# Side-chain swaps in a nanobody against a DUF6895 protein

The target was a DUF6895 domain-containing protein from *Lacticaseibacillus sharpeae*, possibly a single domain of it.

Target sequence: MDAYVITHSVFYMTDSGTQMITDRHLRKSIRLLLIAIIANNYLEENIDILAEAILGLCFIQPDKVEMSFIDSAIEYILSKQNLDGSFYGPKSNELRNLSEFEKKYHTTLVVLGVLNAYKRKEYSSNY

Starting nanobody, numbered sequentially along the chain: QVQLQESGGGLVQPGGSLRLSCAASGSISNYYFVGWYRQAPGKQREPVAISSRSGDTDYAEPVKGRFTISRDNAQNKVYLQMNSLKPEDTAVYYCWLARPGPLPFSWGQGTQVTVSS

Folding the sequences together gives this model.
Amino acid sequence: MDAYVITHSVFYMTDSGTQMITDRHLRKSIRLLLIAIIANNYLEENIDILAEAILGLCFIQPDKVEMSFIDSAIEYILSKQNLDGSFYGPKSNELRNLSEFEKKYHTTLVVLGVLNAYKRKEYSSNY
Amino acid sequence: QVQLQESGGGLVQPGGSLRLSCAASGSISNYYFVGWYRQAPGKQREPVAISSRSGDTDYAEPVKGRFTISRDNAQNKVYLQMNSLKPEDTAVYYCWLARPGPLPFSWGQGTQVTVSS
């Protein structure tokens, strides 16, 4: 199963983090799968699916242990930020004669989503 | 960080079984998650199985009911029992461990599984 199918399903089921997945077994299963996707893609040169998996995990109420994994992954993602603040997408895009904007657009938006979702979870956890 | 080494891969006919083993160089008892992922030639990496410290497990849909993950904290090993193998299970299989902290993941070097029809 494509990891993007999993991440996009979470985005849909939670309406981008505004609704809770109420089925406890489904929520647990999805959390485990998202952790596995993060582990699979940690330290990837392209960070697109890593960022989507983190965003998905943020939308399904990660616990304190899972937040620690998210912290580490965000540090890695930020280490890959270009000088103009953007992020490159998958290396496969380099083979498709895409413009610099097209190589960066999707991944940059996903990472911004991660940072926004992480900020909201950090406030919720601390207060 | 512990070092991980997979073993138990090889060539097997469809319908056969293999047990993959992942040996850790040190204690794994403080690792919250253990898991396996695989990568076939020309394909993206995909998760296969995960186990939490509390014993919860989950599996990718293509392997549910056929694969079983387990861990042995006393021997510092993680296992993947693979039954009813299919040609589409052909891949390099990697184990991993995860714990909270600044270096949260450890990965193995991989072991090749080939299911030949």

Every structure and outcome here came from a model's prediction, and nothing was measured in a lab.

## 1. D56S and P104V

The binder's Asp56, in CDR2, formed a salt bridge with the target's Lys28, while Pro104, in CDR3, rested against the target's Tyr42, Phe69 and Ser72. Swapping both was predicted to improve binding, and this design became the baseline.

Ser56 only grazed Lys28, and Val104 only grazed Tyr42. However, the pose shifted, and the binder's Tyr32 gained hydrogen bonds to the target's Ser68. That rearrangement may have outweighed the losses.

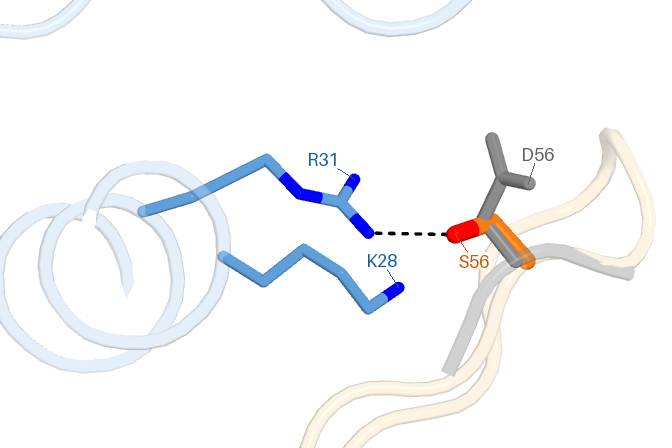
D56S near the target's Lys28 and Arg31, with the old binder overlaid on the new pose (old side chain gray, new orange, target blue). Here and below, any dashes link polar atoms that lie close in one sampled model; the text follows the consensus of the predictions, so the two can differ.

## 2. F33Y, R53K and S54D

Phe33, in CDR1, contacted the target's Ile35, Glu66 and Phe69. In CDR2, Arg53 lay against the target's Val65, and Ser54 brushed Asp63 and Val65. This design was far inferior by the score.

Tyr33 kept Ile35 and Phe69, but neither new CDR2 residue held a steady contact, and the binder's Tyr32 lost its bonds to Ser68. An aspartate near the target's Asp63 may have been repelled, though no swap was tested alone.

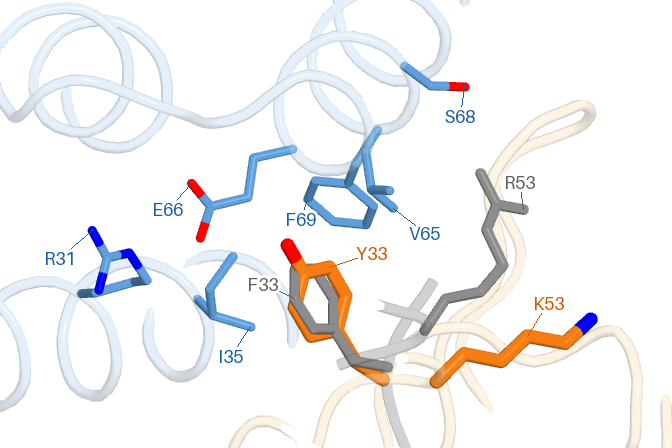
F33Y and R53K with the target's Ile35, Val65, Glu66 and Phe69.

## 3. S52I, D58Y and Y59R

In CDR2, Ser52 and Tyr59 lightly touched the target's Val65 and Leu32, respectively, and Asp58 now paired with its Lys28. The three swaps were predicted to impair binding severely.

The model could not place this nanobody with confidence, leaving no contacts to explain the result.

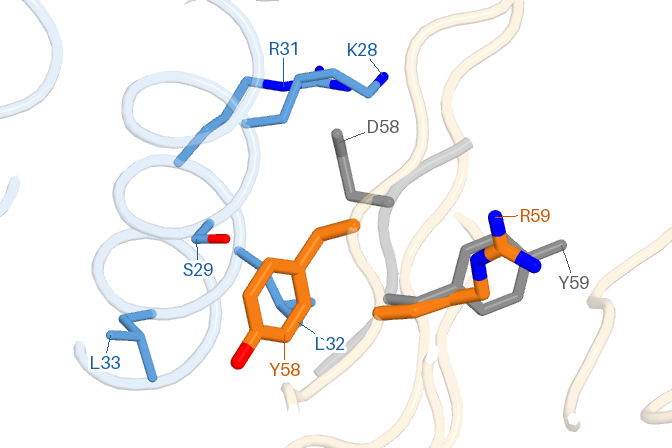
D58Y and Y59R overlaid on the earlier pose, near the target's Lys28, Leu32 and Leu33.

## 4. I50V, S52G and Y59N

Ile50, also in CDR2, leaned on the target's Leu32, while Ser52 and Tyr59 made only glancing contacts. By the score, shrinking all three gave a far inferior design.

Again, no reliable pose emerged. Designs 3 and 4 both replaced Ser52 and Tyr59, hinting that these residues might support the shape of the loop.

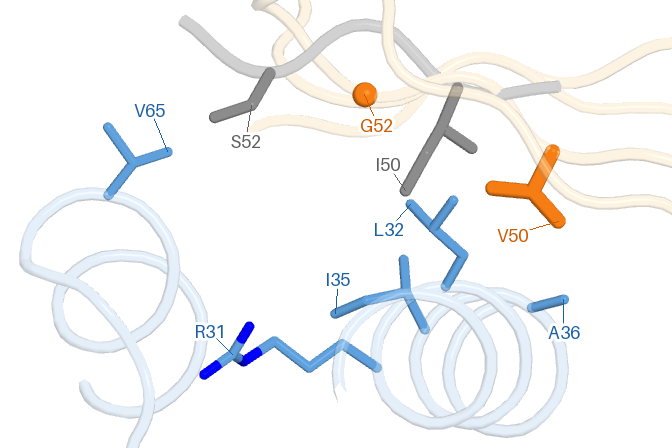
I50V and S52G beside the target's Leu32, Ile35, Ala36 and Val65.

## 5. F33Y, D58Y and V104P

In the baseline, Phe33 met the target's Ile35, Glu66 and Phe69, Asp58 paired with its Lys28, and Val104 skimmed its Tyr42. The combination was superior by the score and became the baseline, with Ser56 carried along.

The pose moved again. Tyr33 touched the target's Leu32, Ile35 and Phe69, Tyr58 covered Leu32 and Leu33, and the restored Pro104 regained Tyr42, Phe69 and Ser72. Broader hydrophobic packing plausibly repaid the lost salt bridge, though the credit belonged to the set. Both tyrosine swaps had appeared in rejected designs, so their companions or the pose evidently mattered.

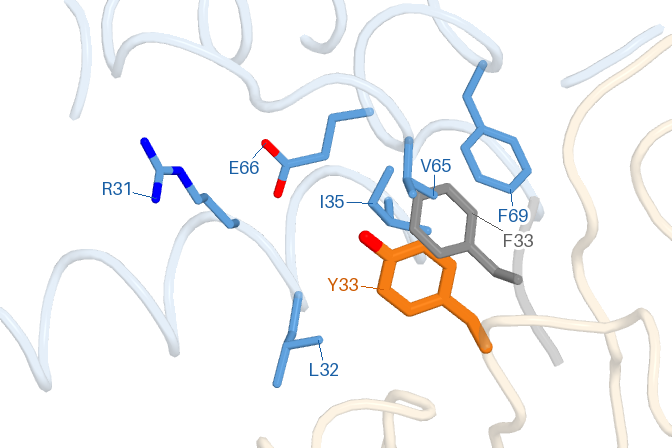
F33Y among the target's Leu32, Ile35, Glu66 and Phe69.

## 6. Y33W and G101A

Tyr33 sat against the target's Leu32, Ile35 and Phe69, and the backbone of Gly101, in CDR3, hydrogen-bonded to its Ser68 and Ser72. Enlarging both was predicted to impair binding.

Trp33 traded Leu32 for Val65 and Glu66, while Ala101 merely brushed Ser72. The binder's Ala98 and Pro104 also lost the target's Phe69. Either added bulk or the loss of glycine's backbone freedom could have unseated CDR3.

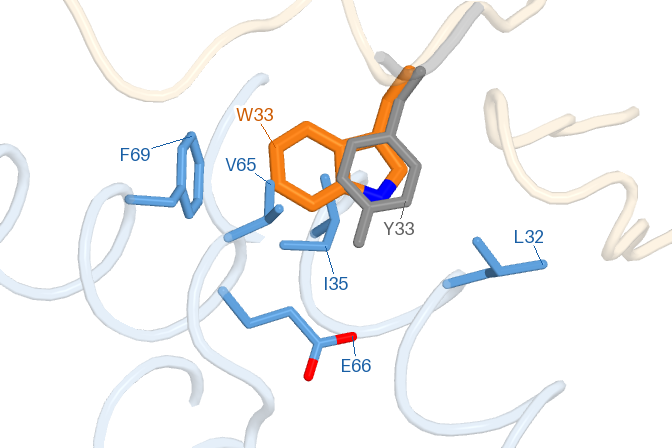
Y33W with the target's Leu32, Ile35, Val65, Glu66 and Phe69.

## 7. P104L and F105Y

Pro104 touched the target's Tyr42, Phe69 and Ser72, and its neighbor Phe105 nestled among Ile38, Ala39, Tyr42 and Phe69. A large drop in predicted binding followed these swaps.

Leu104 retained the two aromatic partners, but Tyr105 contacted only Ala39 and Leu43, and the binder's Gly101 lost its bond to Ser68. The added hydroxyl may have suited this greasy pocket poorly, or removing proline may have loosened the loop.

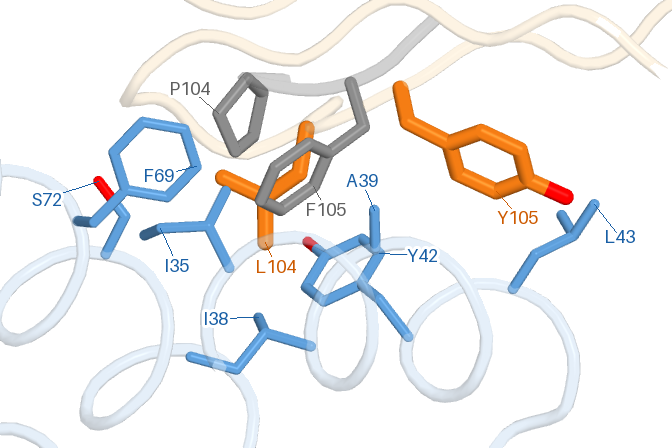
F105Y and P104L around the target's Ile38, Ala39, Tyr42, Leu43 and Phe69.

## 8. R53K, Y58D and F105V

Arg53 had no stable partner, Tyr58 covered the target's Leu32 and Leu33, and Phe105 filled the pocket beside its Phe69. The resulting design scored as far inferior.

In a shifted pose, Lys53 grazed the target's Val65, Asp58 recovered the Lys28 salt bridge, and Val105 reached only Tyr42. One ion pair apparently could not replace the packing of two aromatic rings.

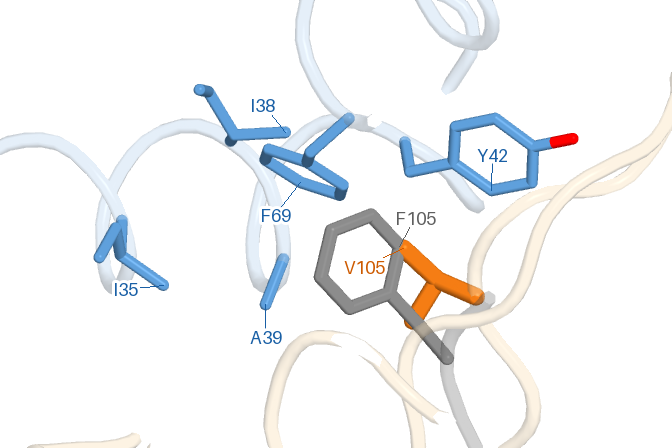
F105V facing the target's Ile38, Ala39, Tyr42 and Phe69.

## 9. I50L

Ile50 contacted Leu32 and Ala36 on one target helix. Moving to its isomer, leucine, was predicted to impair binding sharply.

Leu50 kept both partners, although the binder's distant Gly101 lost its bond to the target's Ser68. The contacts did not explain so large an effect. Perhaps isoleucine's branching close to the backbone seated the nanobody better.

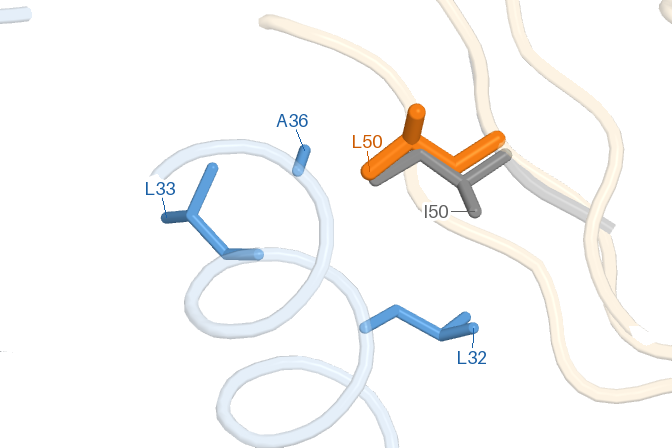
I50L against the target's Leu32, Leu33 and Ala36.

## 10. I50S, Y58Q and F105G

Ile50 and Tyr58 shared the target's Leu32, while Phe105 occupied the pocket around its Ile38 and Phe69. With all three replaced, the design was far inferior by the score.

No dependable pose was found, probably because hydrophobic surface had been stripped from both patches at once.

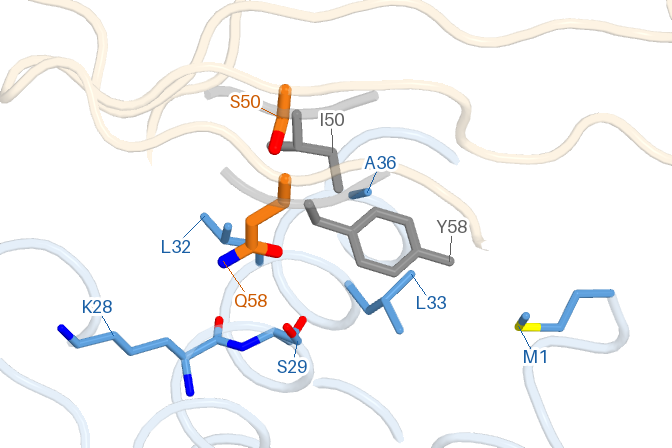
Y58Q and I50S overlaid on the earlier pose, near the target's Leu32, Leu33 and Ala36.

## 11. P102F and F105K

Pro102, in CDR3, made no lasting contact, whereas Phe105 touched the target's Ile38, Ala39, Tyr42 and Phe69. This pair was predicted to impair binding.

Phe102 found no partner either, and Lys105 only skimmed the target's Leu43, as might be expected of a charge avoiding a nonpolar pocket. The binder's Leu103 took over Tyr42 and Phe69 from Pro104, possibly softening the loss.

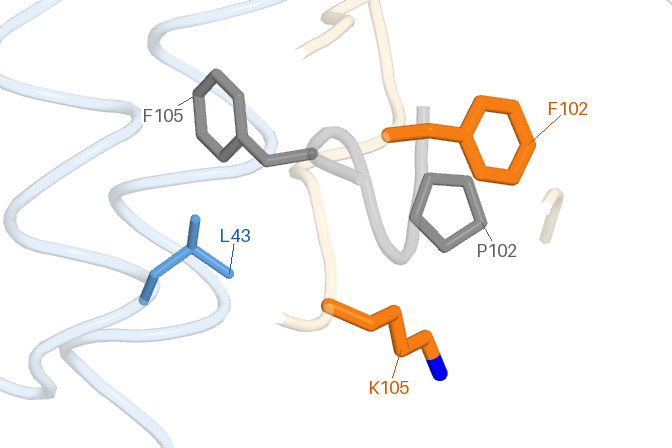
F105K and P102F with the target's Leu43, the old binder overlaid on the new pose.

## 12. F105W

Here only Phe105 changed, in its pocket of the target's Ile38, Ala39, Tyr42 and Phe69. The score rated tryptophan far inferior.

Trp105 kept all of those partners and added Ile35. Yet the binder's Pro104 lost Tyr42 and Phe69, and Gly101 lost its bond to Ser68. The larger ring seemed to fit at the expense of the surrounding loop.

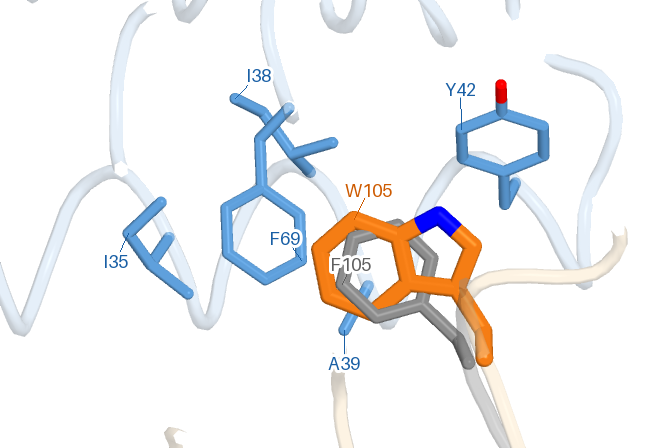
F105W among the target's Ile35, Ile38, Ala39, Tyr42 and Phe69.

## 13. Y32K

The binder's Tyr32, in CDR1, rested on the target's Val65. Lysine there was predicted to improve binding and was carried into the baseline.

Lys32 kept Val65 and formed a salt bridge with Asp63 in a target loop, while the binder's Tyr33 gained a hydrogen bond to Glu66. Lysine likely suited this acidic edge because its carbon chain preserved the packing while its tip supplied a complementary charge.

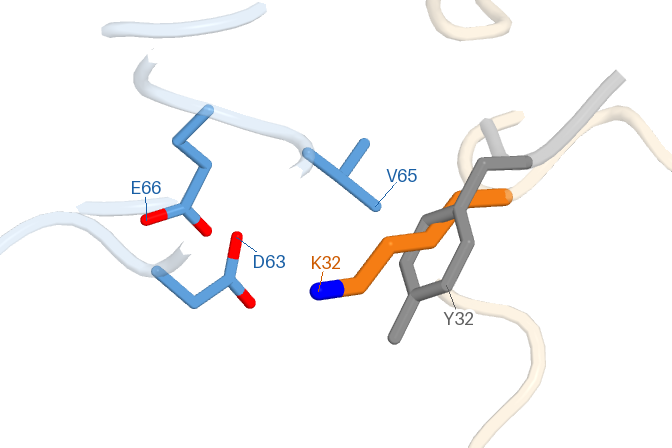
Y32K beside the target's Asp63, Val65 and Glu66.

## 14. G101R

Gly101 hydrogen-bonded through its backbone to the target's Ser68. Arginine in its place was inferior by the score.

Arg101 reached the target's Glu75 for a salt bridge, but the Ser68 bond disappeared. Together with design 6, this suggested that the loop needed glycine to lie close against the helix.

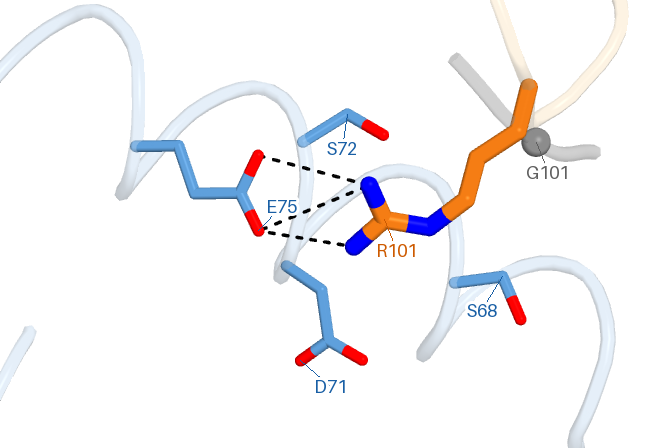
G101R near the target's Ser68, Asp71, Ser72 and Glu75.

## 15. Y58F

Tyr58 lay across the target's Leu32 and Leu33. Removing its hydroxyl left predicted binding essentially unchanged, so the baseline kept tyrosine.

Phe58 touched the same leucines, suggesting that the ring did the work.

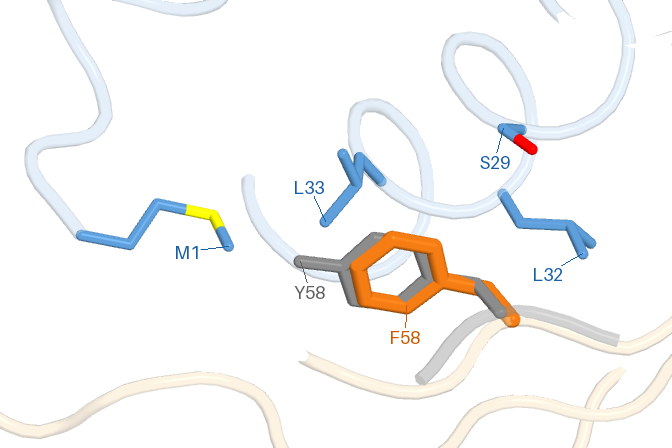
Y58F over the target's Ser29, Leu32 and Leu33.

## What this target wants from a binder

Design 13 was the best overall. It carried Y32K, F33Y, D56S and D58Y, had a confidently modelled interface, and was far superior to the start by the score.

Final sequence: QVQLQESGGGLVQPGGSLRLSCAASGSISNYKYVGWYRQAPGKQREPVAISSRSGSTYYAEPVKGRFTISRDNAQNKVYLQMNSLKPEDTAVYYCWLARPGPLPFSWGQGTQVTVSS

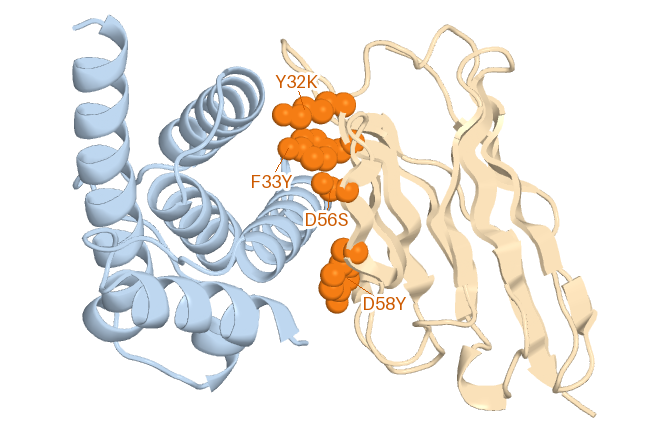
The final complex, with the target pale blue, the binder pale orange and side chains that differ from the start as orange spheres.

The predictions favored close hydrophobic packing across two target helices. The target's Leu32 and Leu33 suited an aromatic ring at binder position 58 and isoleucine at 50. The pocket formed by the target's Ile38, Ala39, Tyr42 and Phe69 suited phenylalanine at 105, with Pro104 alongside. The binder's Tyr33 spanned both helices, while its Tyr37, Trp96 and Trp107, never varied, lined the stretch from the target's Ala36 to Asn40.

At the polar margins, the predictions favored lysine at binder position 32, facing the target's Asp63, and glycine at 101, bonding to its Ser68. They disfavored leucine at 50, tryptophan at 105 and arginine at 101, and every other design that replaced Phe105 also fared worse. An extra contact or salt bridge was worth little when it displaced the CDR3 loop.